How does an antibody grip a surface where aromatic rings, charges and polar groups lie side by side? Rings gain from being covered, but a charge or polar group that loses its water needs a partner in return. That is the problem posed by this site, a patch of strands and loops on a DUF2314 domain-containing protein from Bacillales.

The target sequence is: MYKLMNAVVQNKLHPNTFEIPTKSDIAKIKIDTYVKLCFEEVGKQSERMWVLVTFADGENFNGVLHNQPVGLRSVKHGDVVKFKHYNILSAPY

The starting antibody Fv, with its heavy and light variable domains, is: VH: EVQLQQSGPELEKPGASVKISCKASGYTFTSYFMNWVKQSNGKSLEWIGNISPRSDGTSYNQKFKGRATLTVDKSSSTAYMQLKSLTSEDSAVYYCARRNFKFMEIAYWGQGTTLTVSS VL: DIQMTQSPASLSASVGETVTITCRASKNIDNDLAWYQQKQGKSPQLLVYNINRLVEGVPSRFSGSGSGTQFSLKINSLQPEDFGSYYCQHDDGRRLTFGGGTKLEIK

Predicted structure:
């Protein structure tokens, strides 16, 4: 089973080297936005992958994984991913 | 297997409009954005914008906003790029392009459509 | 807006030489950096993604490196088929931004 990194926690631990989106950036996220999440499995390297957003209300999100994982086994291209605003590493504009 | 087949060369006068097509095959058309890229003078590459075939949602490079219009026809798996108010600076090769999911980088390109705008 | 500044704009080299093309981003772009090769009359072809990962079938004489804002494409022992244009590119999941390109010509 995979987990999603809490990007806000990582930013607090590593403020000079781990950047996250601003609240304003998060608020602009809507359907058909790509966001980057970090997928983690016990005993495997984490993978930062792109998810196409299919539902967004500013706090809660659903999307579809648009990468094929290299090493992770519990998630694949096309899987539905549920996530929170604090899981988002990048929300490009 | 993924193929992007673009419409043929266009010759236009200044002030006219043009609509270039890109017919997609070999994948689920509604699952990926279609991007459009301009290549000027055989060198300079510029992103024009993209469109979601699922929602018709578009994003544009500010340089082309208001002049470029991106549309899709889901029933024919075809994307379109329309340019209005053409000038000689619009003479270029135009590409449609799609990301490959393994790399999450543009890896499928149409063959290009040459647009010539001259008096 | 992000800018990608690529250098040199043109480069002459002989078969067997080693060349390096550089690309600078106006801000940190993480590992979202790709390199494309374009031969005359053809569409661009992806060579390298995520800074240093080669697309399958790309010869190992190509290598990418860099981090943050400074990136390089190195071609060891140039072959005749390596001449053409090269572009760095940043894809932030929405917008594509290209470097100005480097034309690599035979000396």
């Amino acid at each position: 089973m995979y987990k999603l990194m809490n990007a806000v926690v990582q930013n607090k631990l590593h403020p000079n080297t781990f950047e996250i989106p601003t609240k304003s950036d998060i608020a602009k996220i809507k359907i058909d936005t790509y966001v980057k999440l970090c997928f983690e499995e016990v005993g495997k390297q984490s993978e930062r992958m792109w998810v196409l957003v299919t539902f967004a209300d500013g706090e809660n999100f659903n999307g579809v994984l648009h990468n094929q994982p290299v090493g992770l086994r519990s998630v694949k291209h096309g899987d539905v991913v549920k996530f929170k605003h604090y899981n988002i590493l990048s929300a490009p504009y | 297997e993924v193929q992007l087949q673009q419409s043929g060369p266009e010759l236009e006068k200044p002030g006219a409009s043009v609509k270039i097509s890109c017919k997609a095959s070999g994948y689920t058309f509604t699952s990926y954005f279609m991007n459009w890229v301009k290549q000027s003078n055989g060198k300079s590459l510029e992103w024009i914008g993209n469109i979601s075939p699922r929602s018709d949602g578009t994003s544009y490079n500010q340089k082309f906003k208001g002049r470029a219009t991106l549309t899709v026809d889901k029933s024919s798996s075809t994307a379109y790029m329309q340019l209005k108010s053409l000038t000689s600076e619009d003479s270029a090769v135009y590409y449609c392009a799609r990301r490959n999911f393994k790399f999450m980088e543009i890896a499928y390109w149409g063959q290009g459509t040459t647009l010539t705008v001259s008096s | 807006d992000i800018q990608m500044t690529q250098s040199p704009a043109s480069l002459s080299a002989s078969v067997g030489e080693t060349v390096t093309i550089t690309c600078r981003a106006s801000k940190n772009i993480d590992n979202d950096l790709a390199w494309y090769q374009q031969k005359q009359g053809k569409s661009p072809q992806l060579l390298v993604y995520n800074i240093n990962r080669l697309v399958e079938g790309v010869p190992s004489r190509f290598s990418g490196s860099g981090s943050g804002t400074q990136f390089s494409l190195k071609i060891n022992s140039l072959q005749p088929e390596d001449f053409g244009s090269y572009y760095c590119q940043h894809d932030d999941g929405r917008r594509l931004t290209f470097g100005g390109g480097t034309k690599l010509e035979i000396k």

Residues are numbered sequentially along each chain, not by an antibody scheme. All structures and binding effects here are model predictions, and experiments might show something different. Each round mutates the best design so far, called the parent sequence, and is judged against it.

What happens when heavy-chain Y32F removes a hydroxyl from CDR-H1? Predicted affinity is lower. The tyrosine hydrogen-bonds to H77 in a target loop, and the variant cannot be placed reliably on the target. Phenylalanine keeps the ring but has no polar tip, so the loss of that bond is the likely cost. Y32 stays.

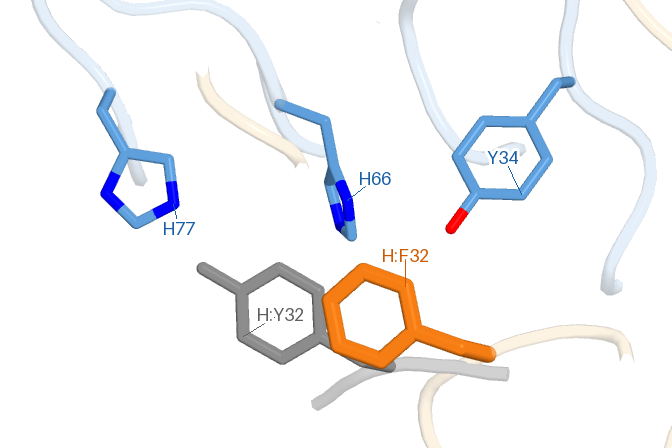
Heavy-chain Y32F near target Y34, H66 and H77, with the old side chain gray, the new one orange and target residues blue, as in all the close-ups. The close-ups each come from a single predicted structure, whose polar contacts are dashed; some don't hold up in repeat predictions, and the text doesn't count them.

How do light-chain N31D in CDR-L1 and G93N in CDR-L3 fare together? The pair comes out far behind in the prediction. In the parent, N31 only grazes target K36, while G93 lies lightly against target Y34, W50 and P92. An aspartate near a lysine sounds attractive, but the variant has no dependable binding geometry, and we cannot divide the blame between the mutations. Neither is kept.

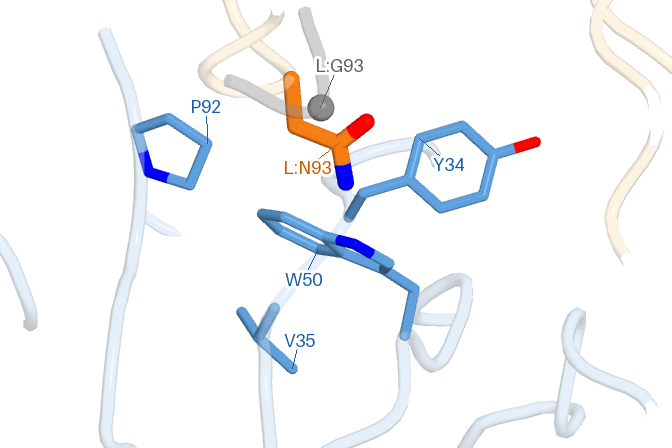
Light-chain G93N, laid onto the parent's pose, with target Y34, V35, W50 and P92.

What about light-chain D32N, which turns an acid in CDR-L1 into an amide? Predicted affinity decreases sharply. The aspartate forms a salt bridge with K36 on a target strand, and with asparagine the position of the antibody becomes uncertain. The two side chains are nearly the same size and shape, which suggests that the negative charge is what counts. The aspartate remains.

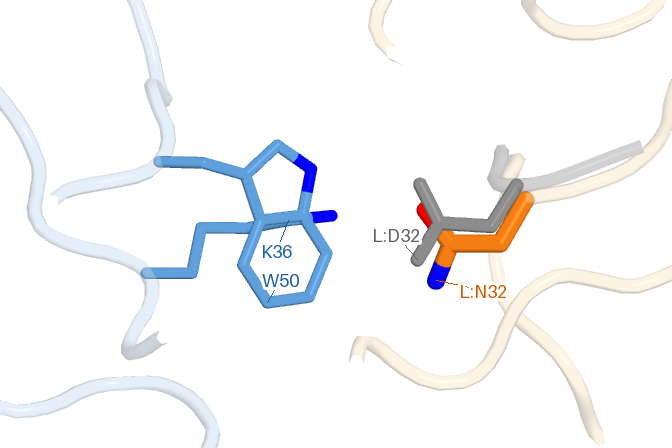
Light-chain D32N, laid onto the parent's pose, with target K36 and W50.

Now take light-chain G93W with R94Q, neighbors in CDR-L3: what follows? The combination is predicted to be very harmful. The parent's R94 rests against target Y93, beside the glycine's faint contacts. One mutation adds a large ring, the other shortens a side chain and removes its charge, and no trustworthy complex emerges. This round alone cannot separate them, and both are dropped.

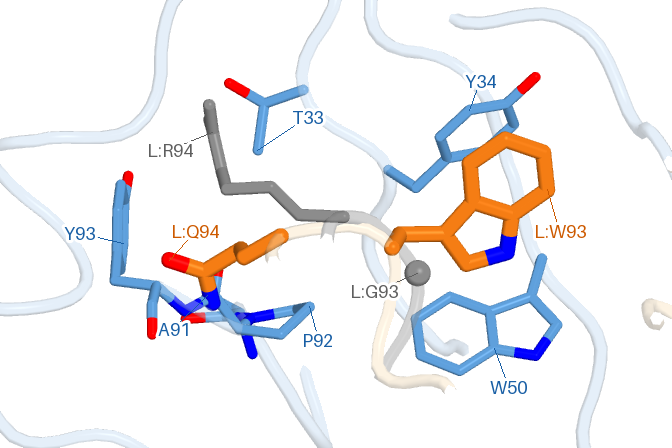
Light-chain G93W and R94Q, laid onto the parent's pose, with target residues including Y34, W50, P92 and Y93.

And light-chain G93W by itself? Predicted affinity is again much lower. Even with R94 intact, the model finds no convincing placement, so the tryptophan is enough to do the damage, and the effect of R94Q stays unknown. Glycine's slight contact with target Y34, W50 and P92 may reflect a tight space, or a turn that needs its backbone freedom. The parent sequence stands.

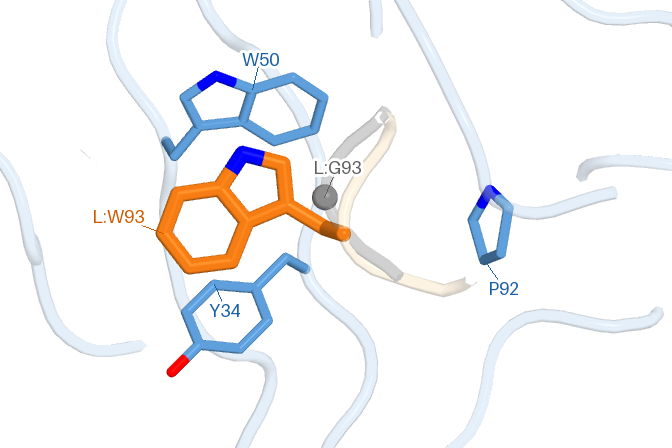
Light-chain G93W with target Y34, W50 and P92.

What do heavy-chain G57R in CDR-H2 and E105Q in CDR-H3 do as a pair? Predicted affinity increases. G57 makes no lasting contact, whereas the arginine hydrogen-bonds to the backbone of target I31 and D32 and to target T33 and Y93, also lying against the Y93 ring. Its long reach and multiple donors suit this edge, which is rich in oxygen atoms. Position 105 has no stable contact before or after.

Elsewhere, heavy-chain K102 gains a backbone-to-backbone hydrogen bond with target Q68, light-chain D32 bonds to target W50, and light-chain R53 meets target V70, while heavy-chain S52 loses its packing against target D32. The arginine is the more visible explanation, but neither mutation is tested alone. Both enter the parent sequence.

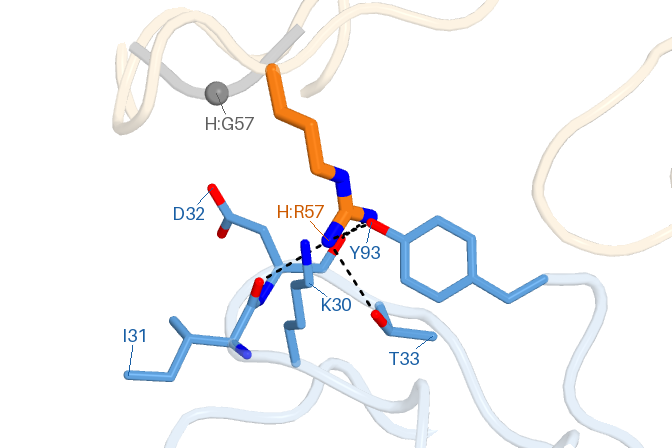
Heavy-chain G57R with target K30, I31, D32, T33 and Y93.

Suppose CDR-L1 takes light-chain D30M and D32W together: what then? The variant falls far behind in the prediction. In the parent, D30 forms salt bridges with target K36 and R48, and D32 pairs with K36 while touching and hydrogen-bonding to target W50. Methionine and tryptophan offer bulk but no countercharge, which plausibly explains why the complex is no longer well defined. Both are set aside.

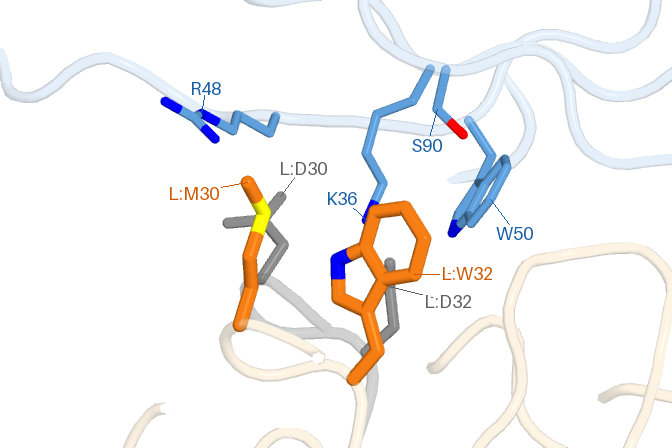
Light-chain D30M and D32W with target K36, R48, W50 and S90.

What does light-chain D30N do on its own? Predicted affinity drops steeply. Asparagine can still make hydrogen bonds, but it cannot replace the salt bridges to target K36 and R48, and the model again fails to settle on a binding mode. Removing either CDR-L1 charge is now costly in the prediction, so this basic patch appears to need both aspartates. D30 is retained.

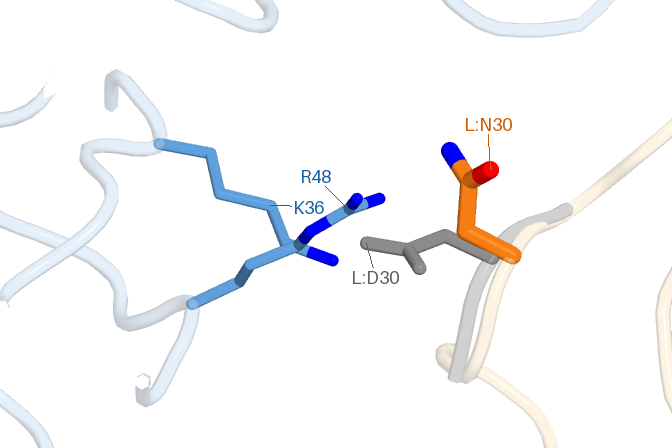
Light-chain D30N, laid onto the parent's pose, with target K36 and R48.

How about light-chain D92V, an acid in CDR-L3 exchanged for a small hydrophobic residue? It is predicted to be harmful. The aspartate only brushes target W50 and P92, whereas valine sits against P92. That looks like a reasonable nonpolar contact, so the contacts do not explain the result. The aspartate may help through loop shape or overall charge, and it stays.

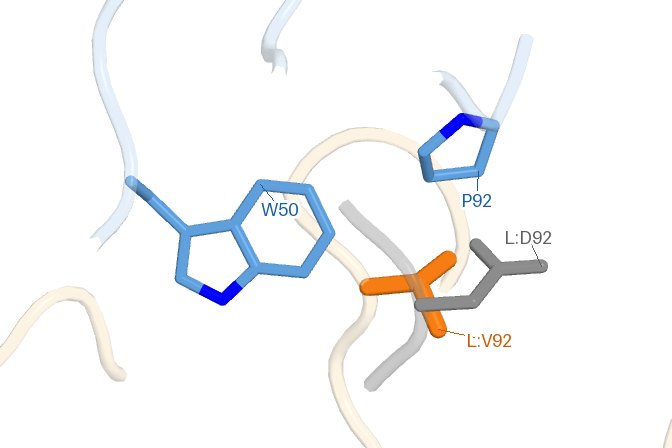
Light-chain D92V with target W50 and P92.

What comes of heavy-chain R99W, at the base of CDR-H3? Predicted affinity is much lower. The arginine makes only glancing contact with target Y34, and the tryptophan variant has no reliable placement. So small a contact hardly accounts for the loss. Perhaps the rigid indole crowds the interface, or the arginine supports the loop. The mutation is discarded.

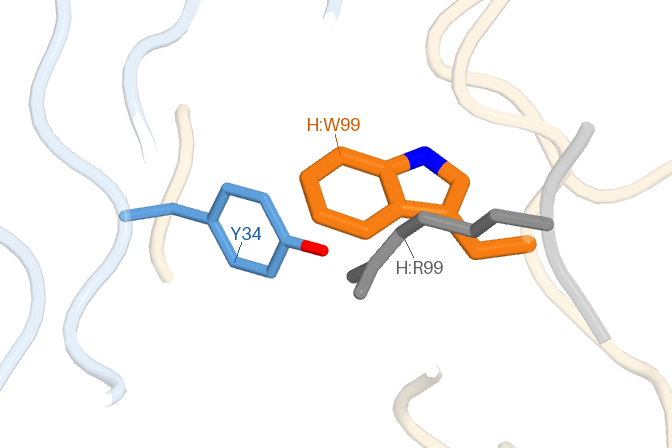
Heavy-chain R99W with target Y34.

What if heavy-chain R57Y is combined with light-chain D92R? Together they are predicted to be strongly harmful. Tyrosine is unlikely to reproduce the arginine's hydrogen bonds to target I31, D32, T33 and Y93. Meanwhile, D92R reverses a charge beside target W50 and P92. With the resulting structure uncertain, either or both could be responsible, and the parent sequence is unchanged.

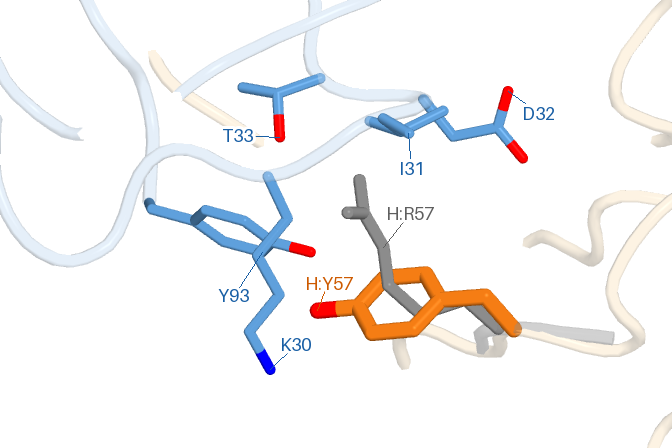
Heavy-chain R57Y, laid onto the parent's pose, with target K30, I31, D32, T33 and Y93.

How does light-chain G93F compare with the glycine? Predicted affinity decreases greatly. This time we can see the ring settle against target Y34 and W50, and heavy-chain M104 gains contact with target H66. But light-chain D32 loses its hydrogen bond and packing with W50, and heavy-chain F33 loses touch with target D32. The ring seems to win its place by disturbing the surrounding fit, consistent with there being little room here. G93 remains.

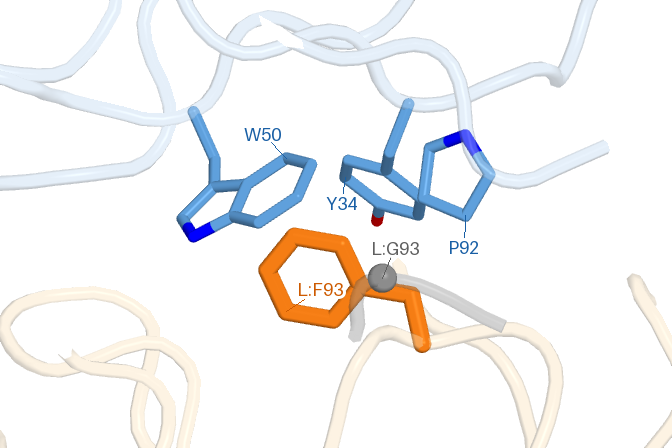
Light-chain G93F with target Y34, W50 and P92.

What happens when heavy-chain F101E trades a ring for an acid in CDR-H3? It comes out ahead in the prediction. In the current parent, the phenylalanine lies against target H66, H77 and G78. The glutamate gives up that packing and makes a hydrogen bond to H77 through the backbone. No salt bridge appears, so the reason is uncertain, though a polar side chain may suit this histidine-bearing surface better. F101E is carried forward.

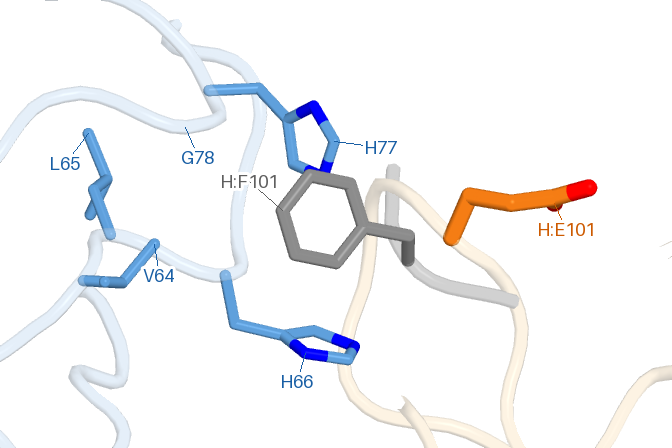
Heavy-chain F101E with target V64, L65, H66, H77 and G78.

And next door, what does heavy-chain N100G do? Predicted affinity is higher. Asparagine and glycine make the same backbone hydrogen bond to target H66. Heavy-chain R57 actually loses its bond to target T33, and heavy-chain E101 its backbone bond to target H77, so the contacts do not account for the gain. Glycine may let CDR-H3 bend with less strain. N100G joins the parent sequence.

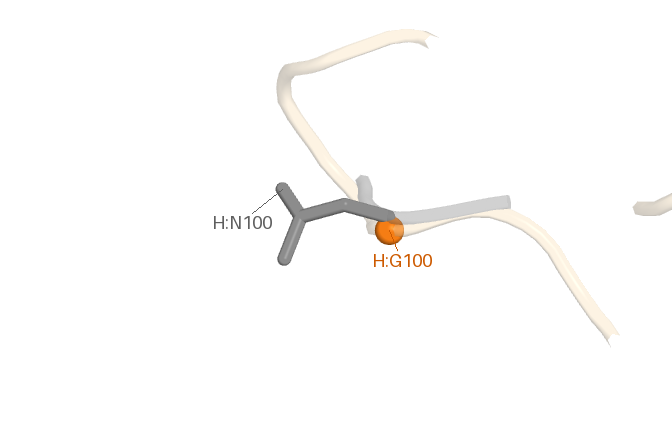
Heavy-chain N100G, with no target residue close enough to be drawn.

Further along CDR-H3, what is the effect of heavy-chain K102Y? It is predicted to be harmless, with no clear gain. Tyrosine keeps the backbone-to-backbone bond with target Q68 and, like lysine, leans on Q68 and H77. Heavy-chain S55 adds packing with target D32, and light-chain D30 recovers a salt bridge to target R48 that the current parent lacks. The backbone probably matters more here than the charge. K102 stays.

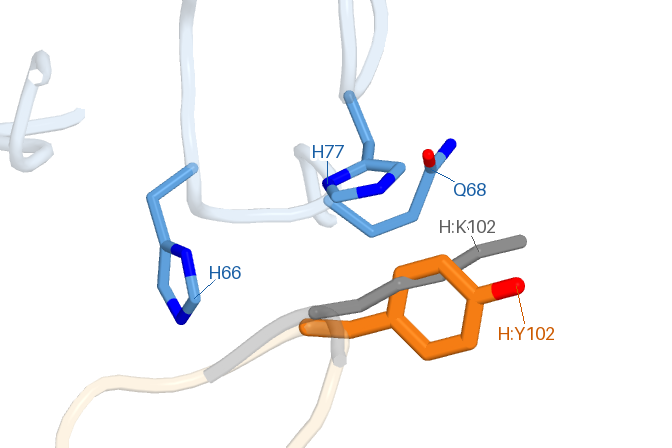
Heavy-chain K102Y with target H66, Q68 and H77.

Back in CDR-H2, how does heavy-chain S55V fare? Predicted affinity is about the same. Serine hydrogen-bonds to target D32, while valine instead nestles against target I31 and D32. Nonpolar contact may offset the lost bond, especially as heavy-chain S52 and R54 also offer partners to that aspartate. With no advantage to the swap, the serine is kept.

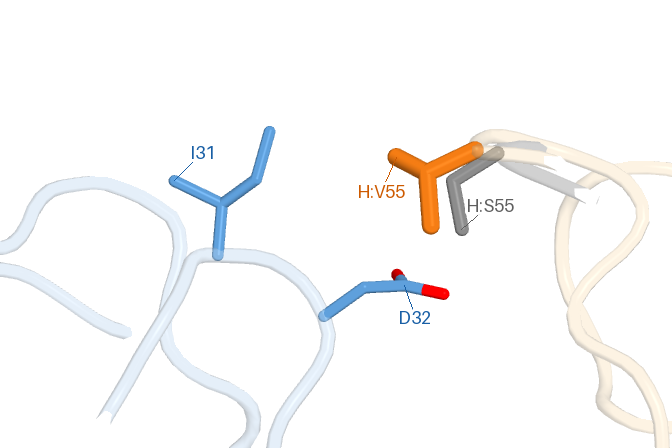
Heavy-chain S55V with target I31 and D32.

What about heavy-chain F33M, a flexible side chain in place of a ring in CDR-H1? It draws roughly level in the prediction. Phenylalanine contacts target D32 and Y34, and methionine holds no consistent contact. Light-chain D30 again regains its salt bridge to target R48, which may compensate, or the ring may simply contribute little. The parent keeps F33.

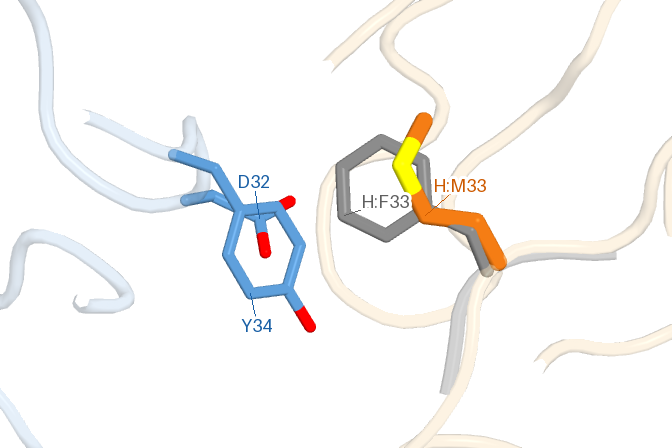
Heavy-chain F33M with target D32 and Y34.

The best design overall therefore carries heavy-chain G57R, N100G, F101E and E105Q, with the light chain unchanged. It comes out far ahead of the start in the prediction, and its interface is modelled with confidence.

Its sequence is: VH: EVQLQQSGPELEKPGASVKISCKASGYTFTSYFMNWVKQSNGKSLEWIGNISPRSDRTSYNQKFKGRATLTVDKSSSTAYMQLKSLTSEDSAVYYCARRGEKFMQIAYWGQGTTLTVSS VL: DIQMTQSPASLSASVGETVTITCRASKNIDNDLAWYQQKQGKSPQLLVYNINRLVEGVPSRFSGSGSGTQFSLKINSLQPEDFGSYYCQHDDGRRLTFGGGTKLEIK

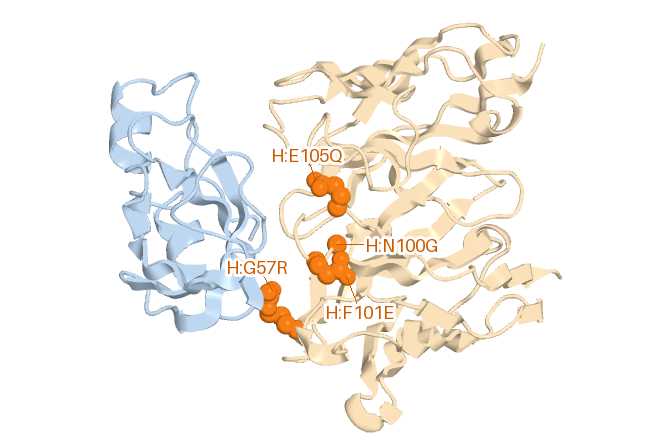
The whole final complex, with the target pale blue, the binder pale orange and side chains that differ from the start as orange spheres.

So what does this target want from a binder? At its basic patch, K36 and R48, the predictions favor acids at both light-chain 30 and 32. In the final model both pair with K36, light-chain N31 hydrogen-bonds to it, and light-chain D32 also engages target W50. Around target D32 they favor hydrogen-bond donors, supplied by heavy-chain S52, R54 and S55, along with an arginine at heavy-chain 57, introduced with E105Q, that reaches the target backbone and Y93.

Heavy-chain M104 covers target Y34, W50 and H66, and light-chain R94 lies against target P92 and Y93. CDR-H3 meets target H66 and Q68 largely through backbone hydrogen bonds, and the predictions prefer glycine at heavy-chain 100 and glutamate over phenylalanine at 101. Heavy-chain 33, 55 and 102 each tolerate the one alternative tried.

The predictions argue against neutralizing the CDR-L1 acids, removing the hydroxyl of heavy-chain Y32, replacing light-chain D92 with valine, or putting large rings at light-chain 93 or heavy-chain 99. On this surface they favor matched charges and well-placed hydrogen bonds over added hydrophobic bulk.